# Side-chain replacements in an antibody against a CPCC domain protein

The target, a cysteine-rich CPCC domain-containing protein from Bacillota: MGYRCLCCGYLTLPVPDREAIGYICPVCFWENDVFLKKYTHKSACNRSLTLQEGEKNFIKFGACQERLVQYVREPKEEEIPPYYS

The starting antibody Fv: VH: DVQLQESGPSLVKPSQTLSLTCSVTGDIRQIKVWSWIRKFPGNRLEYMGYVRDSGYTFYNPSLKSRISITRDTSKNQYYLDLNSVTTEDTATYYCANGNLTYWGQGTLVTVSA VL: DIVLTQSPATLSVTPGNSVSLSCRASQSIDDRLHWYQQKSHESPRLLIKYASELQSGIPSRFSGSGSGTDFTLSINSVETEDFGMYFCQQSYEELLTFGGGTKLEIK

Computed backbone of the complex, before any changes:
């Protein structure tokens, strides 16, 4: 049972996002930032990307940052929300 | 369970560097952020900053020119270096996780000539 | 910096009575307010997280309320083991800050 990563939407967090301080999503490599207030606010621990930019990068490259593509993995079956297929 | 233990000198001379180690044991799989906090005489608590397992650091701006927080993931140890100390840096120093749910026992460091 | 102002500075109470401790933030911090107890020669102990969520293992006589700028820690029927310092702490910004504390002492 996992909780939704705010960047890629897969259920990769071991606890709810507000408690998952510093956790890195293995599917998109977004580092969870509990201090973000809005989708469009910059995240210092993610090289000043916003969640909006991270999501767009994931769709385009397969990771929240292009430089991180080699480190990600595909989501596991249990990490895929019902609405993603 | 997670256990944290501070270690280092209890007495440091002014102008020297205060160096402390936090040794961590137990199930740390969900803990990705490591913090240092200090408590001054008179019960004032000050958050000093953190290091993430990713290497990202955040420092209290009041300490930014003097502080360094680092980690050695192979040893499960986290370090605090505070340069150019004065008697105003006398405090009890704690290490803690990012959510401040686990705290070490604290170590009193006195800065005195 | 987000300043947390705790009041009163000292609160004297007879065991068995109930008390409320105040924490006021210099700006809205939503529910990102946490309460700690610290007894002499001990590390801080988390009591309440996110304004009102009781931490596992903490007695139910402790409760928290509030949001935005005004927060309250309540202790129903104070016990002798409850005397000590109480701090509020905010996690709204990366620079975590603490209140100045309330000393709970026996009357």
């Amino acid at each position: 049972m996992g909780y939704r990563c705010l960047c890629c939407g897969y259920l990769t967090l071991p606890v709810p996002d507000r408690e998952a301080i510093g956790y890195i999503c293995p599917v998109c490599f977004w580092e969870n930032d509990v201090f973000l207030k809005k989708y469009t606010h910059k995240s210092a621990c993610n090289r000043s990307l916003t969640l909006q930019e991270g999501e767009k990068n994931f769709i385009k490259f397969g990771a929240c940052q292009e430089r991180l593509v080699q480190y990600v993995r595909e989501p596991k079956e249990e990490e895929i929300p019902p609405y993603y297929s | 369970d997670v256990q944290l233990q501070e270690s280092g000198p209890s007495l440091v001379k002014p102008s020297q560097t205060l160096s402390l180690t936090c040794s961590v044991t137990g199930d740390i799989r969900q803990i990705k952020v490591w913090s240092w906090i200090r408590k001054f005489p008179g019960n004032r608590l000050e958050y000093m900053g953190y290091v993430r397992d990713s290497g990202y650091t955040f420092y209290n701006p009041s300490l930014k020119s003097r502080i360094s927080i680092t980690r050695d993931t192979s040893k499960n140890q986290y370090y605090l270096d505070l340069n150019s100390v004065t008697t105003e840096d006398t405090a009890t120093y704690y290490c803690a996780n990012g959510n401040l749910t686990y705290w070490g026992q604290g170590t009193l460091v006195t800065v005195s000539a | 910096d987000i300043v947390l102002t705790q009041s009163p500075a000292t609160l004297s109470v007879t065991p068995g009575n109930s008390v409320s401790l105040s924490c006021r933030a210099s700006q809205s911090i939503d529910d990102r307010l946490h309460w700690y107890q610290q007894k002499s020669h001990e590390s801080p102990r988390l009591l309440i997280k996110y304004a009102s969520e009781l931490q596992s293992g903490i007695p139910s006589r402790f409760s928290g309320s509030g949001s935005g700028t005004d927060f309250t820690l309540s202790i129903n029927s104070v016990e002798t083991e409850d005397f000590g310092m109480y701090f509020c702490q905010q996690s709204y910004e990366e620079l975590l800050t603490f209140g100045g504390g309330t000393k709970l002492e026996i009357k």

The site consisted largely of loops and strands. The heavy chain met target Pro14, Ile21 to Tyr23, Glu31, Ala44 and Cys45, while the light chain faced Phe35, Lys37 and the helical residues Arg18 and Glu19. Numbering is sequential along each chain and follows no antibody scheme. All structures and changes in binding described here were computed, not measured.

## 1. Heavy-chain D53Q

The replacement D53Q, in CDR-H2, was predicted to bind more tightly and gave the new working design. Neither aspartate nor glutamine held a steady target contact. Elsewhere, heavy-chain Gln30 left target Pro14 and light-chain Arg32 approached the like-charged target Lys37, neither of which explained the gain.

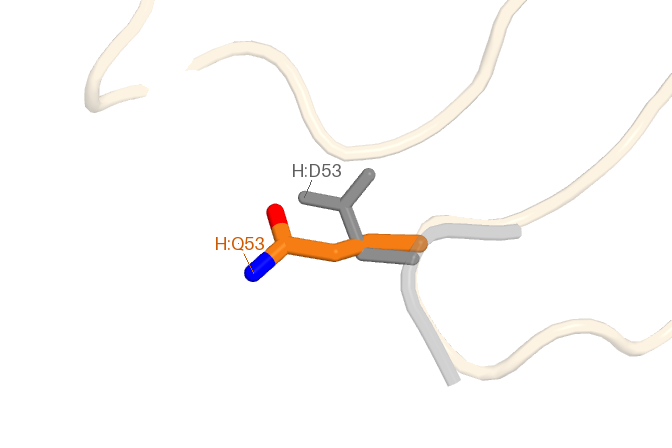
Heavy-chain D53Q, with the old side chain gray and the new one orange; target residues, blue in close-ups, were too distant to draw. Throughout, dashed lines are the polar contacts of just the one model drawn; the description keeps to bonds found in a majority of the models.

## 2. Light-chain E53Y

In CDR-L2, E53Y was strongly disfavored by the calculation. The glutamate had formed a salt bridge with target Arg18, despite lying near the acidic Glu19. Losing that pairing may have contributed, but the tyrosine could not be placed reliably, so the cause remained uncertain.

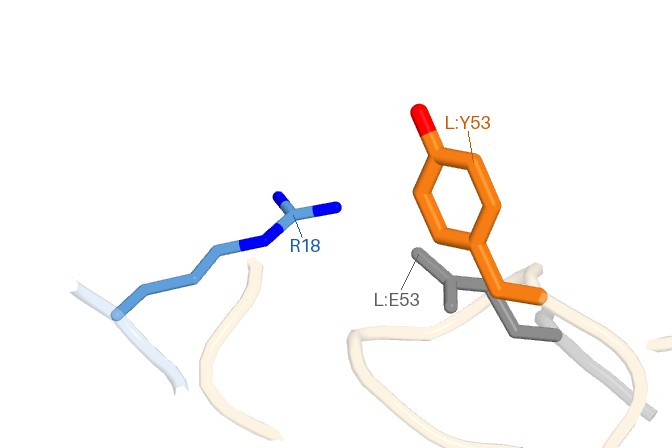
Light-chain E53Y beside target Arg18.

## 3. Heavy-chain Q30L and K32F

Together, Q30L and K32F in CDR-H1 were predicted to stabilize the complex, and both were kept. The backbone of Gln30 had hydrogen-bonded to target Tyr23; leucine instead lay against Pro14. Phenylalanine took over the lysine's packing on target Gly22 and Tyr23.

Nonpolar side chains plausibly suited these proline and tyrosine rings, though neither replacement could be credited alone. The gain came even as light-chain Glu53 lost its salt bridge to target Arg18 and light-chain Tyr50 drew away from target Glu19.

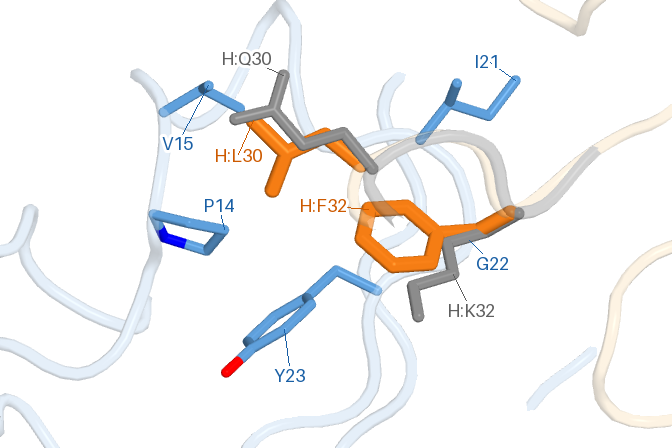
Heavy-chain Q30L and K32F with target Pro14, Val15, Ile21, Gly22 and Tyr23.

## 4. Light-chain Y50R

With Y50R in CDR-L2, the antibody was predicted to bind more weakly. Tyrosine had rested against target Arg18 and hydrogen-bonded to its backbone. Arginine kept the packing and gained a salt bridge to target Glu19, but the lost hydrogen bond and the positive charge beside Arg18 apparently cost more.

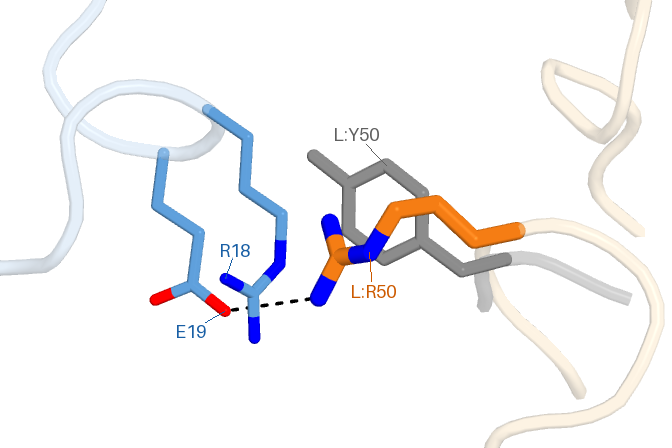
Light-chain Y50R with target Arg18 and Glu19.

## 5. Light-chain Y50Q

The calculation also disfavored Y50Q, so the tyrosine stayed. Glutamine hydrogen-bonded to target Arg18 but reproduced neither the packing nor the bond to the backbone. Since a neutral residue also fell short, the ring and its backbone hydrogen bond probably mattered in their own right.

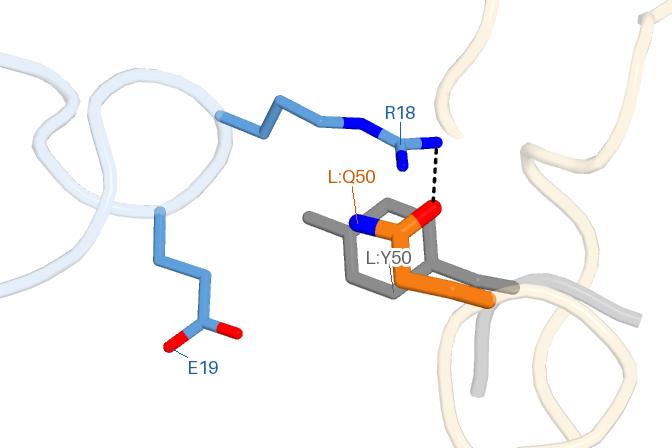
Light-chain Y50Q with target Arg18 and Glu19.

## 6. Heavy-chain Y56S

Y56S, in CDR-H2, was predicted to destabilize the complex severely. The ring had covered target Ala44 and Cys45, whereas serine found no lasting partner. Heavy-chain Arg52 also lost contact with target Gly22 and Asn32, and heavy-chain Ser54 with target Glu31, suggesting that the tyrosine helped seat the whole loop.

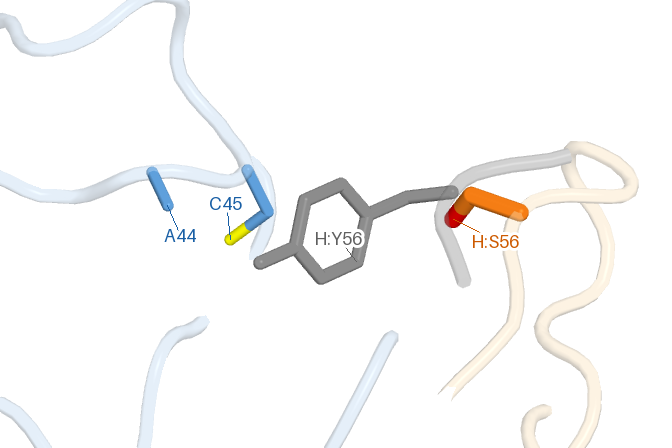
Heavy-chain Y56S with target Ala44 and Cys45.

## 7. Light-chain E94D

The CDR-L3 variant E94D was predicted to bind far more weakly. Aspartate, one methylene shorter, retained both the charge and the contact with target Phe35. Heavy-chain Arg52 slipped off target Gly22, but that hardly accounted for so large a penalty.

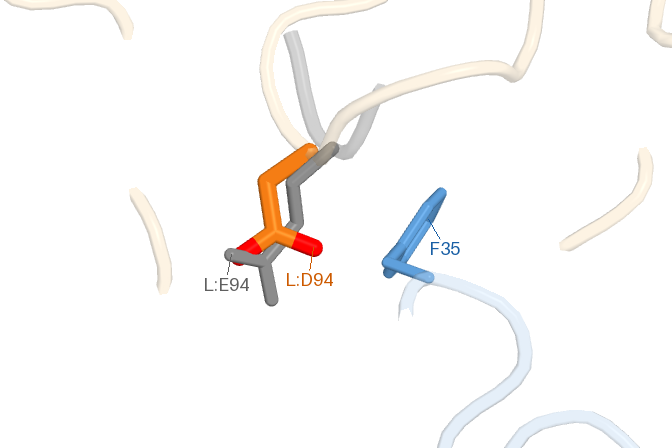
Light-chain E94D beside target Phe35.

## 8. Light-chain E94M

At the same position, E94M was heavily disfavored by the calculation. Methionine also lay against target Phe35, and light-chain Tyr50 gained contact with target Glu19, so the contacts offered no explanation. Glutamate's length and charge may both have been needed, and it remained in place.

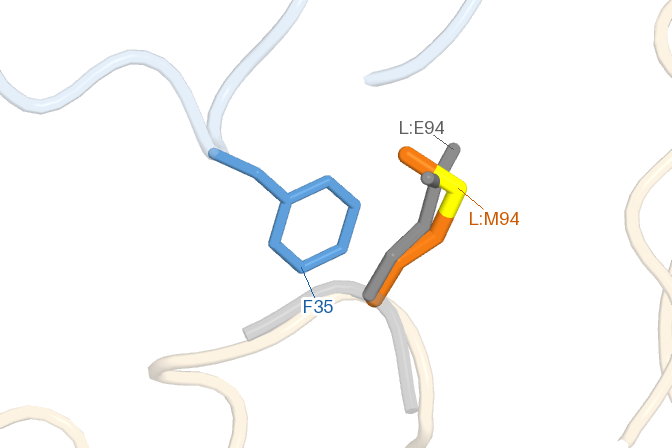
Light-chain E94M beside target Phe35.

## 9. Heavy-chain V33I and light-chain D31W

Combining V33I in CDR-H1 with D31W in CDR-L1 was predicted to destabilize the complex, and neither was kept. Isoleucine extended the valine's contact with target Ile21 to Gly22. Tryptophan only grazed target Arg18, where aspartate had made a salt bridge, and light-chain Glu53 paired with that arginine again. The trial could not assign the loss to either replacement.

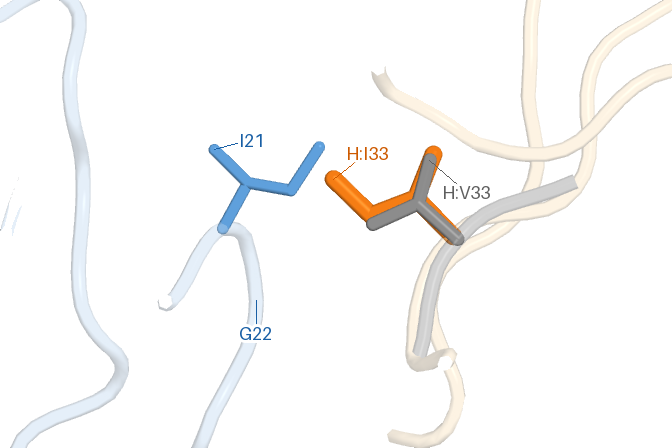
Heavy-chain V33I with target Ile21 and Gly22.

## 10. Heavy-chain S54Y

S54Y, in CDR-H2, gave much weaker predicted binding. Serine had hydrogen-bonded to target Glu31, while tyrosine leaned on Ile24 instead. A short hydroxyl-bearing side chain at the carboxylate seemed to be worth far more than added hydrophobic contact.

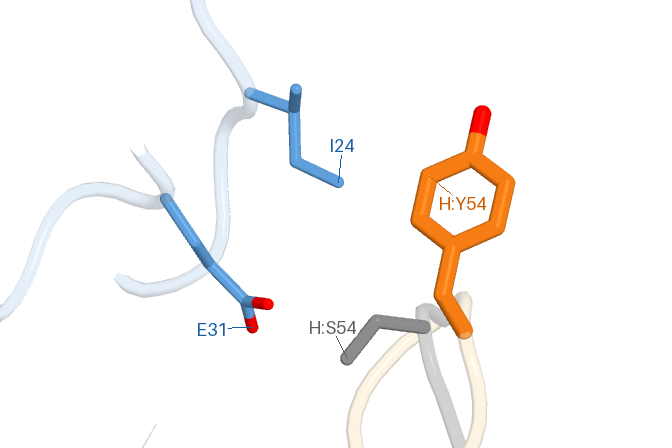
Heavy-chain S54Y with target Ile24 and Glu31.

## 11. Light-chain D31E

D31E left predicted binding essentially unchanged and was not adopted. The longer acid lost the aspartate's salt bridge to target Arg18 and settled on no other partner. Light-chain Glu53 picked up that arginine, which may have compensated.

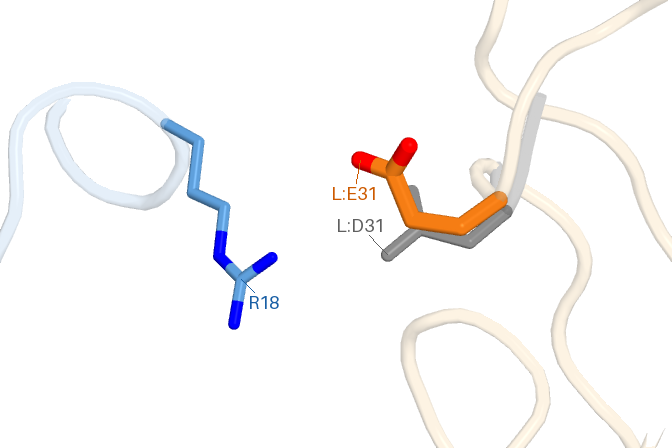
Light-chain D31E beside target Arg18.

## 12. Heavy-chain R52S

R52S, in CDR-H2, was favored by the calculation and entered the working design. Arginine had touched target Gly22 and Cys45, formed a salt bridge with Glu31 and hydrogen-bonded to the Asn32 backbone. Serine simply hydrogen-bonded to Glu31, but heavy-chain Leu30 now reached target Val15, and heavy-chain Gln53 reached target Ile24. Removing a bulky charge that is costly to bury may have let the neighboring residues fit more closely.

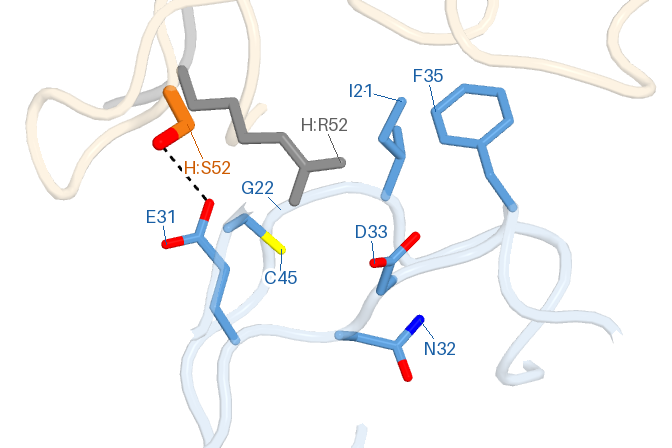
Heavy-chain R52S amid target residues including Gly22, Glu31, Asn32 and Cys45.

## 13. Heavy-chain F32G and Y56S

The pair F32G and Y56S was predicted to destabilize the complex greatly. Glycine scarcely reached target Ile21, Gly22 and Tyr23, which phenylalanine had covered, and serine again abandoned Ala44 and Cys45. The contacts gained in trial 12 also disappeared. Because Y56S had been very costly alone, the glycine's share was unclear.

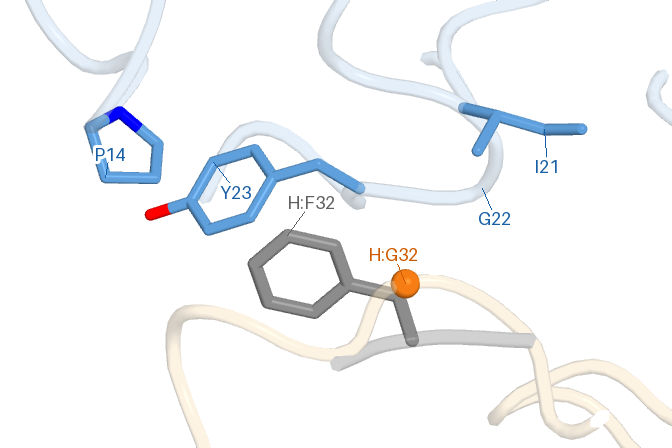
Heavy-chain F32G with target Pro14, Ile21, Gly22 and Tyr23.

## 14. Light-chain Y92E

In CDR-L3, Y92E was neither favored nor disfavored by the calculation, and tyrosine was retained. Both residues packed against target Lys37 and hydrogen-bonded to it through their own backbone. Glutamate added a salt bridge, whose benefit was perhaps offset by the cost of shedding water.

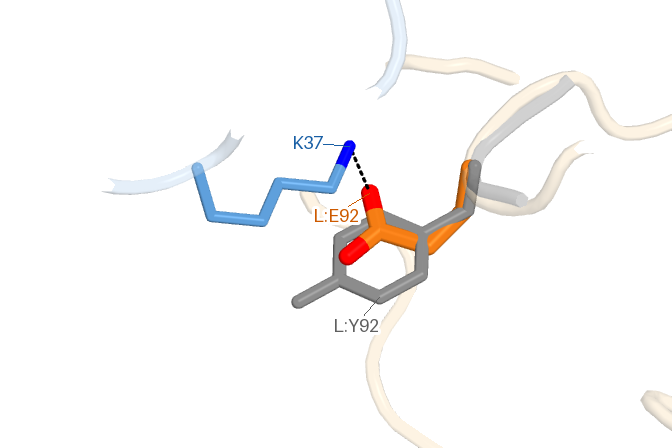
Light-chain Y92E beside target Lys37.

## 15. Heavy-chain F32Y

The F32Y variant was predicted to bind about as tightly as the working design and was not carried forward. Tyrosine stayed on target Gly22 and Tyr23 but lost Ile21, while heavy-chain Leu30 left target Pro14 and Val15. Those lost contacts therefore appeared dispensable in this setting.

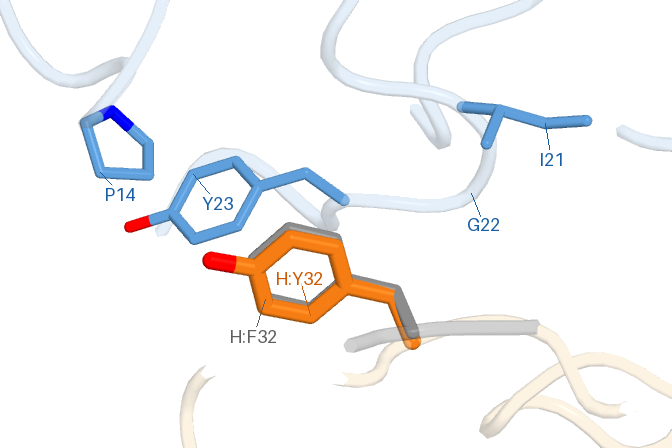
Heavy-chain F32Y with target Pro14, Ile21, Gly22 and Tyr23.

## What the predictions favored

The best design emerged from trial 12 and was predicted to bind far more tightly than the start, with a confidently modelled interface. It carried heavy-chain Q30L, K32F, R52S and D53Q, and an unchanged light chain.

Its sequence: VH: DVQLQESGPSLVKPSQTLSLTCSVTGDIRLIFVWSWIRKFPGNRLEYMGYVSQSGYTFYNPSLKSRISITRDTSKNQYYLDLNSVTTEDTATYYCANGNLTYWGQGTLVTVSA VL: DIVLTQSPATLSVTPGNSVSLSCRASQSIDDRLHWYQQKSHESPRLLIKYASELQSGIPSRFSGSGSGTDFTLSINSVETEDFGMYFCQQSYEELLTFGGGTKLEIK

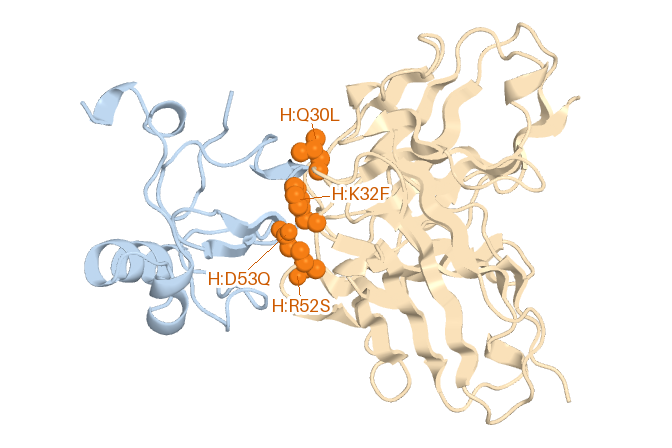
The whole final complex, with the target pale blue, the antibody pale orange and side chains differing from the start as orange spheres.

In the heavy chain, the predictions favored leucine at 30 together with an aromatic ring at 32, facing the target surface from Pro14 across to Tyr23. They preferred serines at 52 and 54 as small hydrogen-bond donors to target Glu31, glutamine over aspartate at 53, and Tyr56 across target Ala44 and Cys45.

In the light chain, they favored Tyr50 against target Arg18 with acidic residues nearby at 31 and 53, and Glu94 against target Phe35. Light-chain position 92 accepted tyrosine or glutamate beside target Lys37.

The changes to avoid were added bulk at heavy-chain 54, loss of the ring at heavy-chain 56 or light-chain 50, tyrosine at light-chain 53, and shortening or neutralizing light-chain Glu94. An extra salt bridge did not by itself bring tighter predicted binding.